# Stepwise changes to a nanobody against a putative sulphur relay protein

Target, the putative TusB/DsrH sulphur relay protein of Vibrio tapetis: MLHIIKTIAGLNDAMQYSNESDEFILVEAAIYAANAGHKDFKLIHVAPERVFLLSADIDARGLNEFVDVRFEVVDFSGWVTLTERHSQTMTWD

Starting binder, a 114-residue nanobody (VHH): QVQLVETGGGLVQPGGSLRLSCTASGFTVSTNNMTWYRQAPGKQRELVAVISTANNRKNYTDSVRGRFTISRDNTKNMVYLQMNSLKPEDTAVYYCNVRRSDSWGQGTQVTVSS

Modelled complex:
């Protein structure tokens, strides 16, 4: 399953219901949790390779120098590729 | 001891509706995240819907979003799944669960066929 996470509250919920093969894309307000200095960074309990960040939302928030480098940054076409790897998606807002 | 009893399944035509009920005992629905899962024959049990304790937030798999609604009645200690615009792909045994526990009811069969 691909978890599409729009909010910090959604991140917290999604982490409780993920399986080992699940991947996560952080978008919108959820992108703030990808900064290792953010109080909610600790919510990301999974291997960093399973977590993706939308470049548009990083750029819009000026987070380029603050997001943890272990997370892969993707554009909208990368988001489509992620979606195609999974039989189901779930959006958390 | 945690017990979950699912009811309300049945045979329905495509485009029809069903309301599933989950009676919970051994814990309080209002203080726990509650979920619906489904399992089609030969497939793994899959997440369908989550209702969280915080602000009654509701999240759905995208295949059911806009068609299904999870809700709860804290006075009756029950959880519901309203299923509208049913499709043959929704055919499965439906289960409710608490927090992602290993305690499962028998489930309720939903069959959508023309």
């Amino acid at each position: 399953m691909l978890h599409i996470i729009k909010t910090i509250a959604g991140l917290n919920d999604a982490m409780q219901y993920s399986n080992e093969s699940d991947e996560f894309i952080l978008v919108e307000a959820a992108i703030y949790a990808a900064n290792a200095g953010h109080k909610d960074f600790k919510l990301i309990h999974v291997a960093p390779e399973r977590v993706f960040l939308l470049s548009a939302d990083i750029d819009a928030r000026g987070l380029n120098e603050f997001v943890d480098v272990r997370f892969e940054v993707v554009d909208f076409s990368g988001w489509v590729t992620l979606t195609e790897r999974h039989s189901q998606t779930m959006t958390w807002d | 001891q945690v017990q979950l009893v699912e009811t309300g399944g049945g045979l329905v035509q495509p485009g029809g509706s069903l309301r599933l009920s989950c009676t919970a005992s051994g814990f309080t629905v209002s203080t726990n995240n509650m979920t619906w899962y489904r399992q089609a024959p030969g497939k793994q049990r899959e997440l369908v819907a989550v209702i969280s304790t915080a602000n009654n937030r509701k999240n759905y798999t995208d295949s059911v979003r806009g068609r299904f609604t999870i809700s709860r009645d804290n006075t009756k200690n029950m959880v519901y799944l309203q299923m509208n615009s049913l499709k043959p792909e929704d055919t499965a045994v439906y289960y409710c669960n608490v927090r992602r526990s290993d305690s499962w009811g028998q489930g309720t069969q939903v069959t959508v066929s023309s």

Numbering is sequential along each chain, with no antibody scheme applied. The site takes in a target helix bearing A9, D13 and Q16, the loop that follows it (Y17 to N19), and the C-terminal stretch from Q88 to D93, most of which is a strand. The binder's CDRs meet the helix and loop, while CDR2 and framework residues lie along the strand.

All structures and outcomes are computed, with each effect judged by comparing predicted interfaces, and nothing is measured. Each step starts from the best design so far and is compared with it, and changes carry forward only where stated.

## 1. N59D

Binder N59, in CDR2, rests against target W92 and hydrogen-bonds to the backbone of D93. With aspartate here, predicted affinity is far lower. The model finds no reliable placement for the binder, so new contacts cannot be described. A negative charge beside the target's acidic C-terminus is a plausible cause.

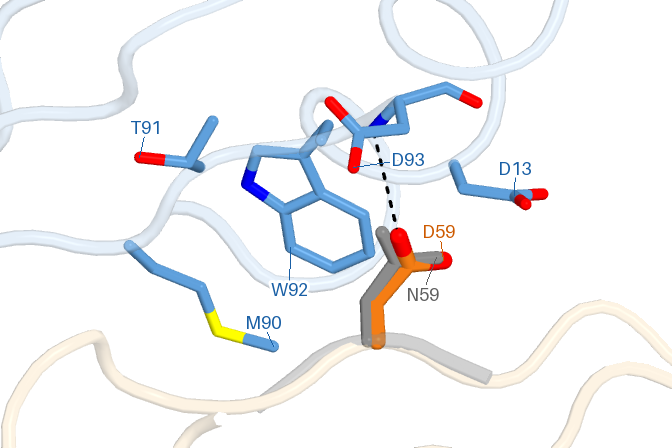
N59D near target M90, W92 and D93, with the old side chain gray, the new one orange and target residues blue. These views use one predicted model apiece and draw its polar contacts as dashes; a bond that most other predictions lack is treated as absent in the text.

## 2. N33D

In CDR1, N33 forms a hydrogen bond with target Q16. The aspartate variant outperforms the starting design in silico and is carried forward. D33 turns to target Y17, both hydrogen-bonding to it and lying against it. A carboxylate is a good acceptor for a tyrosine hydroxyl, which may explain the gain from a residue of almost the same size.

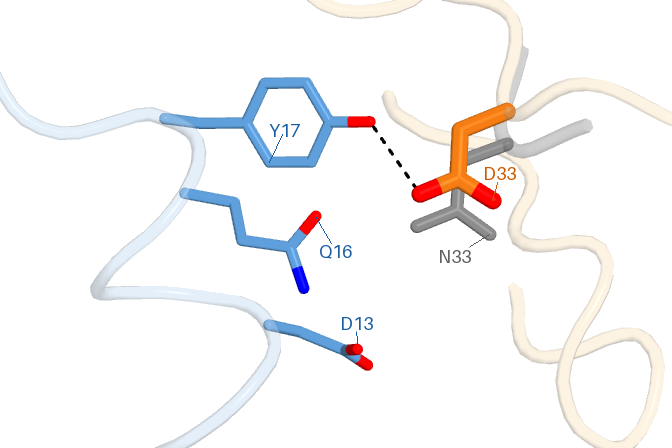
N33D with target D13, Q16 and Y17.

## 3. D33L

Leucine replaces D33, the side chain that hydrogen-bonds to and touches target Y17. The calculation disfavors this change. L33 only grazes D13, Q16 and Y17, and its side chain cannot form a hydrogen bond. Binder E46 gains a bond to target Q88, and the R99 backbone one to Y17, but these apparently do not make up the loss.

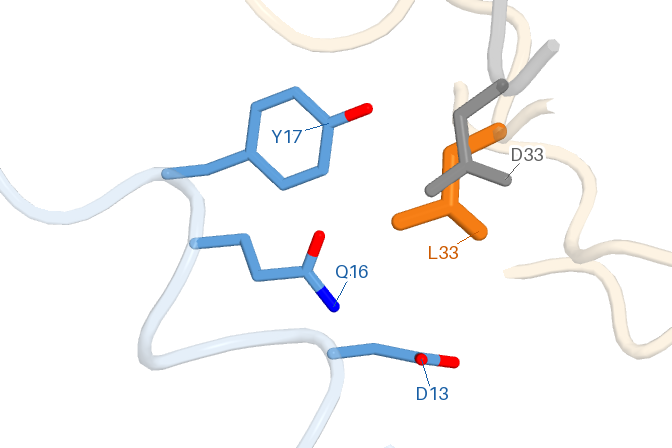
D33L beside target D13, Q16 and Y17.

## 4. R100Q

R100, in CDR3, lies along target Y17 and hydrogen-bonds to N19 and the S18 backbone. Changing it to glutamine leaves predicted affinity about the same, and arginine stays. Q100 merely brushes target Q16, which suggests that the arginine's contacts contribute less than their appearance implies.

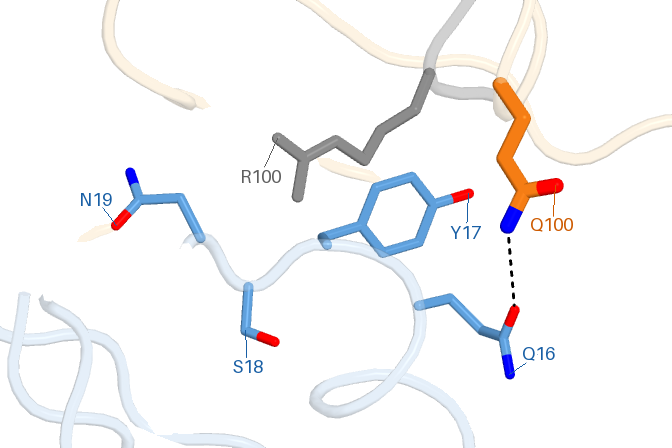
R100Q with target Q16, Y17, S18 and N19.

## 5. N59L and R100N

This step alters N59, which sits against target W92, together with R100, which touches Y17, S18 and N19. By the model, the double variant is much less likely to bind. L59 contacts target D13 and W92, N100 bonds to the Q16 backbone, and binder V50 loses touch with W92. Since glutamine is tolerated at 100, the nonpolar leucine is the stronger suspect, although neither change is tested alone.

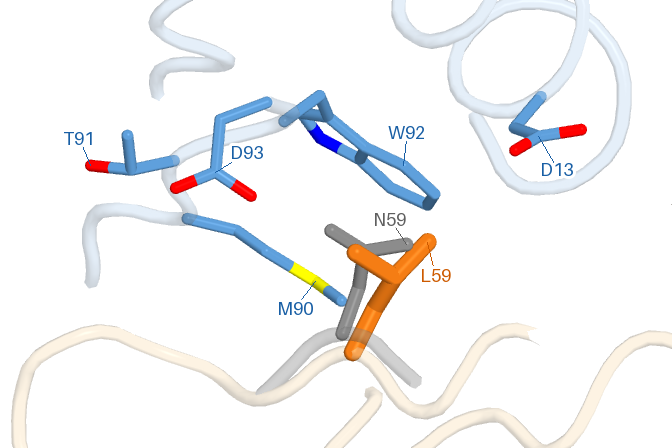
N59L among target D13, M90, W92 and D93.

## 6. S52I

S52, in CDR2, has only marginal contact with target D13. Predicted affinity is higher with isoleucine, and the change is kept alongside D33. I52 fits against both D13 and Y17, probably filling space that serine leaves empty. Nearby, binder N59 gains contact with target M90 and a hydrogen bond to the T91 backbone, while binder T61 moves off M90.

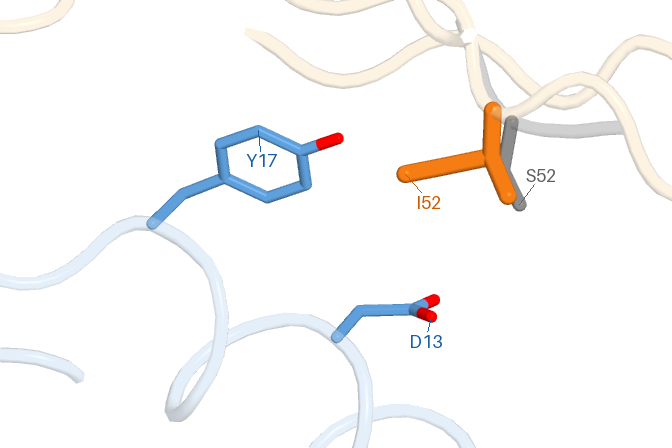
S52I with target D13 and Y17.

## 7. R57Q

The CDR2 residue R57 forms a salt bridge with target D13. Its glutamine variant underperforms in silico. Q57 comes only faintly into contact with target D93, and binder N59 no longer touches M90. Glutamine is polar but uncharged, so the missing ion pair is the likely cost.

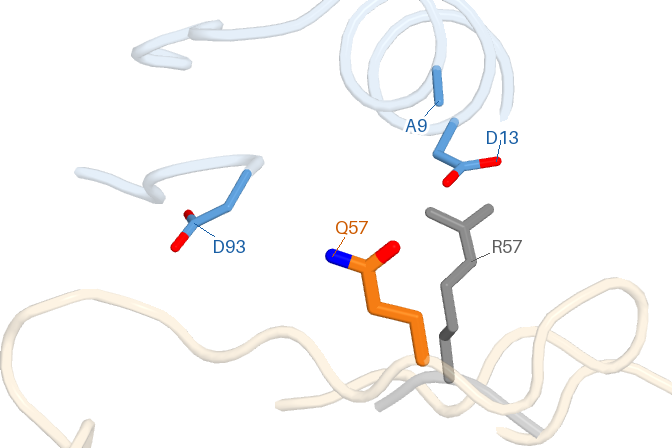
R57Q near target A9, D13 and D93.

## 8. R100G

Glycine removes the side chain of R100, which in the best design so far leans on target Y17. The calculation shows no clear preference, and R100 is retained. G100 makes no lasting contact with the target, and binder V50 loses its contact with W92. As in step 4, the arginine appears dispensable.

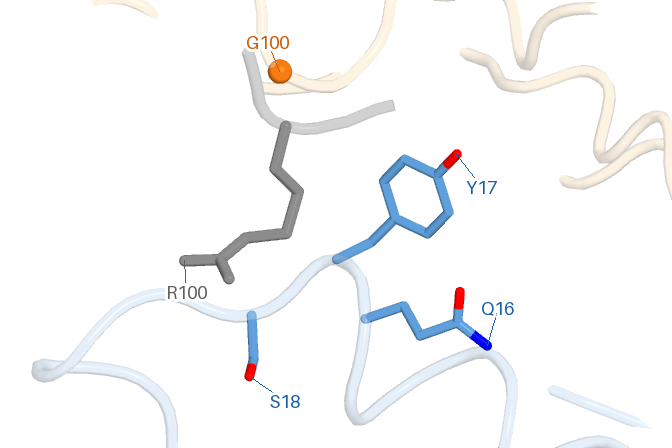
R100G beside target Q16, Y17 and S18.

## 9. I52E

I52, nestled against target D13 and Y17, becomes glutamate. Predicted affinity is far lower. E52 brings its negative charge close to that of D13, and repulsion probably disturbs the surrounding fit. Binder D33 no longer lies against Y17, and N59 loses its contacts with M90 and the T91 backbone, although binder L47 now reaches Y17 and W92.

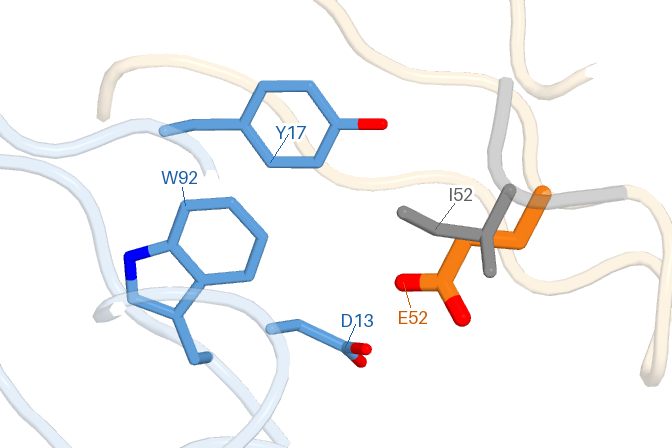
I52E with target D13, Y17 and W92.

## 10. D33E

Glutamate lengthens D33, which both bonds to and rests against target Y17, by one methylene group. The resulting design is less likely to bind, by the model. E33 keeps the hydrogen bond but not the close packing. With charge unchanged, the result suggests that the shorter reach of aspartate matters.

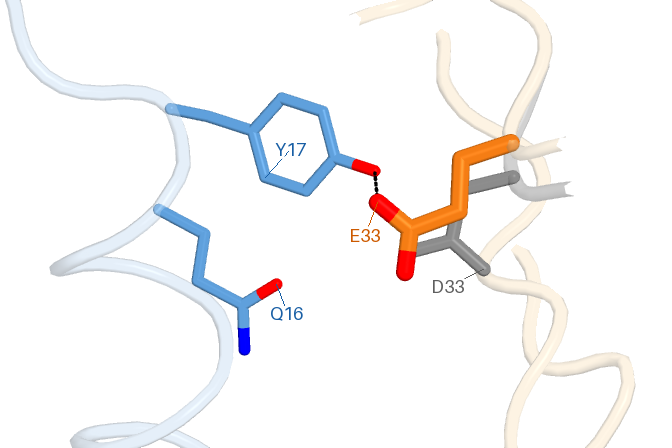
D33E next to target Q16 and Y17.

## 11. R57K and N59T

Two CDR2 residues change: R57, paired with target D13, and N59, which touches M90 and W92 and bonds to the T91 backbone. The pair performs about as well in silico as the best design so far and is not adopted.

K57 forms a salt bridge with target D93 instead and bonds to its backbone. T59 keeps the M90 and W92 contacts without the T91 bond, and binder E46 loses contact with Q88. A positive charge at 57 and a small neutral residue at 59 may be enough, though opposing effects could also cancel.

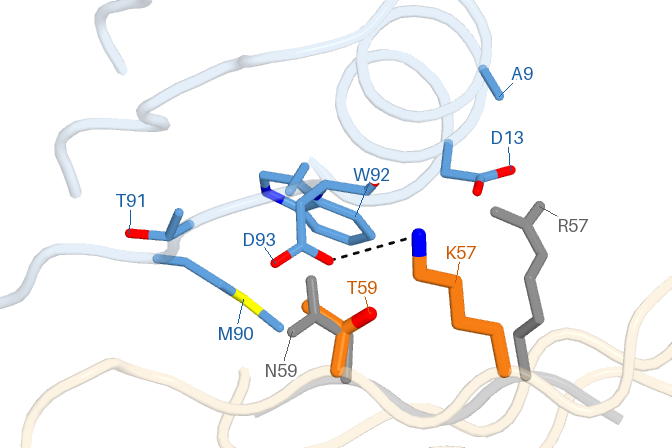
R57K and N59T with target D13, M90, T91, W92 and D93.

## 12. K58I and R99E

K58, in CDR2, has no persistent target contact, and R99, in CDR3, only skims target Q16 and Y17. Together the changes are favored by the calculation, and both are carried forward. Neither I58 nor E99 touches the target consistently, but binder T61 gains contact with Q88 and R100 bonds to N19. The effect may be indirect, through loop shape. The contacts do not explain it well, and neither change can be credited alone.

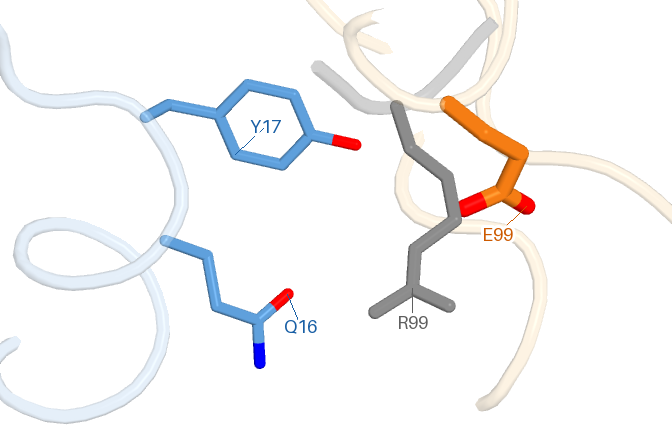
R99E near target Q16 and Y17.

## 13. N59D and R100K

N59 contacts target M90, W92 and the T91 backbone, while R100 contacts Y17, N19 and the S18 backbone. With both replaced, predicted affinity is lower.

K100 preserves the Y17 and S18 contacts. D59 still touches M90, but loses W92 and T91 and sits near the like charge of target D93. Binder N55 and R57 gain contacts with D13, and R57 with W92, while V50 and T61 lose theirs with W92 and Q88. Step 1 points to the aspartate as the likelier cause, although this step does not isolate it.

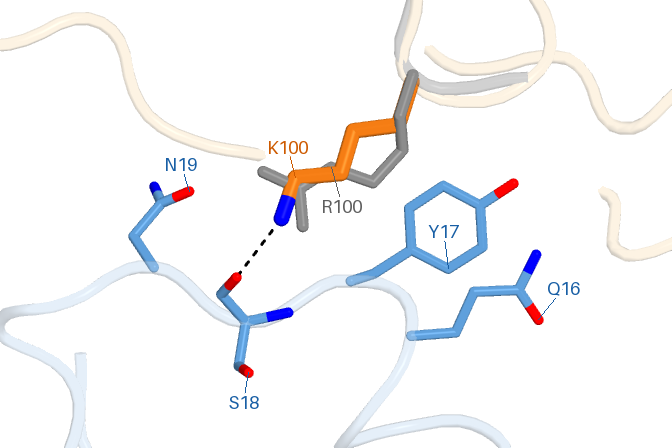
R100K with target Q16, Y17, S18 and N19.

## 14. D33L

Leucine again replaces D33, the hydrogen-bonding partner of target Y17, now in a binder carrying I52, I58 and E99. This variant underperforms by a wide margin in silico. L33 does lie against Y17 this time, and binder L47, I52 and R57 add contacts with Y17, W92 and D13, respectively. The extra packing seems unable to replace the hydrogen bond.

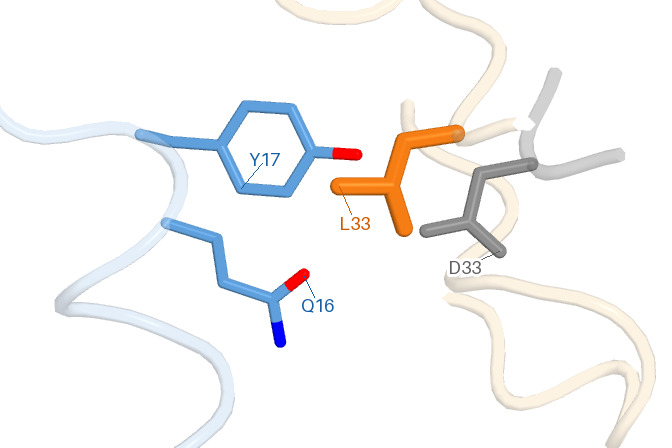
D33L beside target Q16 and Y17.

## 15. D33F

Phenylalanine puts an aromatic ring in place of D33, which touches and hydrogen-bonds to target Y17. The calculation strongly disfavors it. F33 meets Y17 without a hydrogen bond, as does binder L47. Meanwhile I52 loses Y17, T61 loses Q88, and R100 loses its bond to the S18 backbone. The ring probably crowds its neighbors as well as removing the polar interaction.

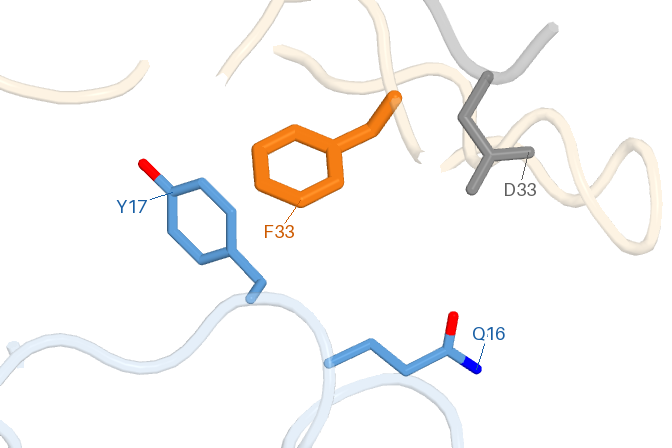
D33F with target Q16 and Y17.

## 16. R57S

R57, the salt-bridge partner of target D13, is shortened to serine. By the model, binding becomes less likely. S57 scarcely reaches D13 and has no charge to pair with it. Both neutral replacements at this position fall short, which supports a role for the positive charge.

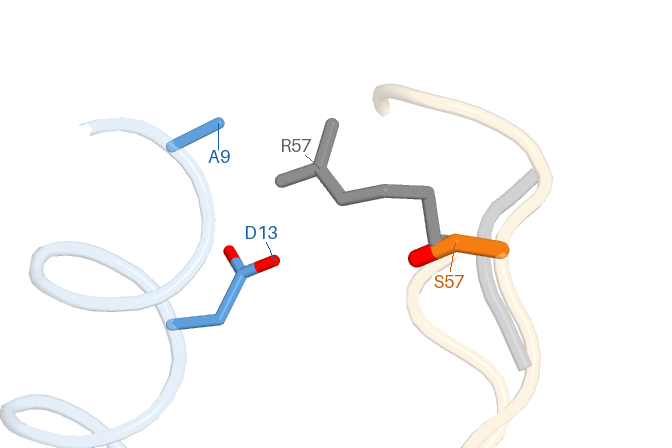
R57S near target A9 and D13.

## 17. V50M and N59Y

In CDR2, V50 sits against target Y17 and W92, and N59 contacts M90, W92 and the T91 backbone. Enlarging both gives lower predicted affinity.

M50 extends its contacts to M90, while Y59 touches W92 and D13 and hydrogen-bonds to the latter. However, the bonds from binder residues 59 and 65 to the T91 backbone disappear, with R65 pairing with D93 instead, and binder T35 loses Y17. The added bulk may shift the binder along the strand, but the two changes cannot be separated.

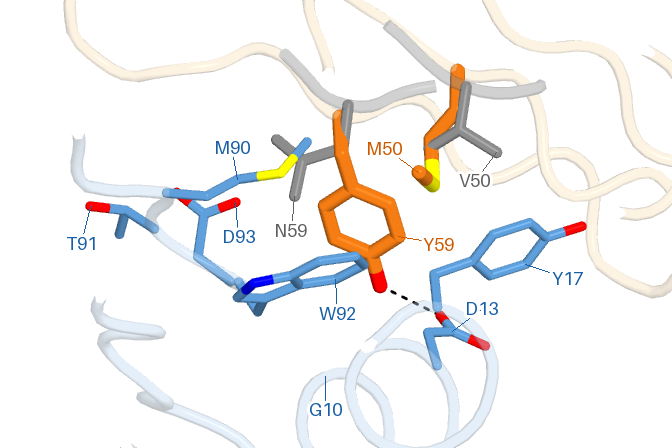
V50M and N59Y among target D13, Y17, M90, T91, W92 and D93.

## 18. I52Y

Tyrosine replaces I52 where it meets target D13 and Y17. The variant is much less likely to bind, by the model. Y52 keeps both contacts, reaches W92 and bonds to the D13 backbone, while binder R100 loses its bond to N19. The contacts alone do not account for so large a drop, though the ring may be too bulky for the space.

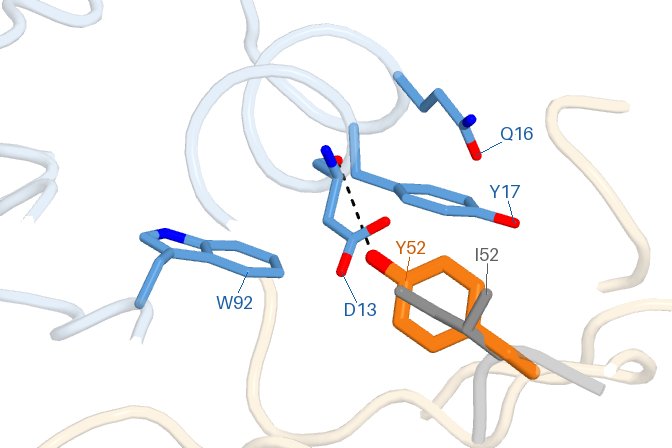
I52Y with target D13, Q16, Y17 and W92.

## 19. I52S

I52, in contact with target D13 and Y17, reverts to the original serine. Predicted affinity is far lower. S52 hardly touches D13, and binder N59 loses the M90 contact and T91 backbone bond that it gained in step 6, although R57 picks up target A9. The reversal suggests that isoleucine both fills space and helps seat CDR2 against the strand.

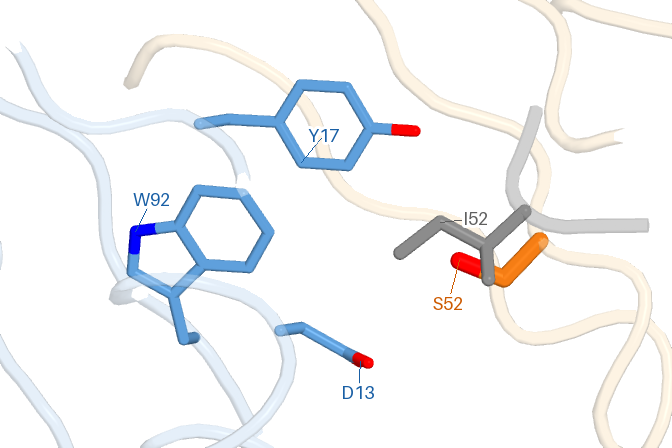
I52S beside target D13, Y17 and W92.

## What the predictions favor for this target

The best design overall comes from step 12 and carries N33D, S52I, K58I and R99E. It far outperforms the starting binder in silico, and its interface is predicted with confidence.

Final sequence: QVQLVETGGGLVQPGGSLRLSCTASGFTVSTNDMTWYRQAPGKQRELVAVIITANNRINYTDSVRGRFTISRDNTKNMVYLQMNSLKPEDTAVYYCNVERSDSWGQGTQVTVSS

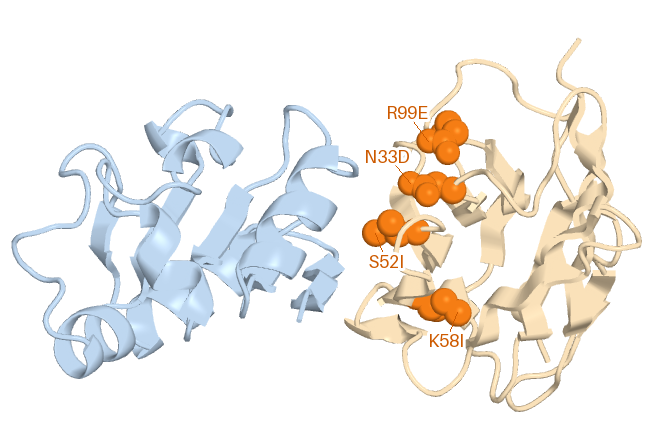
The whole final complex, with the target pale blue, the binder pale orange and side chains that differ from the start as orange spheres.

The modelled interface centers on target Y17, D13 and the strand from Q88 to W92. At binder position 33, the predictions favor a short acid that both hydrogen-bonds to Y17 and lies against it. At 52, they favor a medium-sized nonpolar residue, isoleucine, against D13 and Y17. Position 57 does best with a positive charge that can reach a target aspartate, and 59 with a small, neutral, polar side chain beside M90 and W92.

Binder T35 and V50 complete the packing around Y17, while framework L47, T61, D62, S63 and R65 line the strand, although none of these is varied alone. I58 and E99 are favored as a pair for unclear reasons, and position 100 tolerates even the loss of its side chain.

The calculations argue against acids at 52 or 59, close to target D13 and D93, and against neutral residues at 57. They also disfavor longer or nonpolar side chains at 33, and either shrinking 52 to serine or enlarging it to an aromatic ring.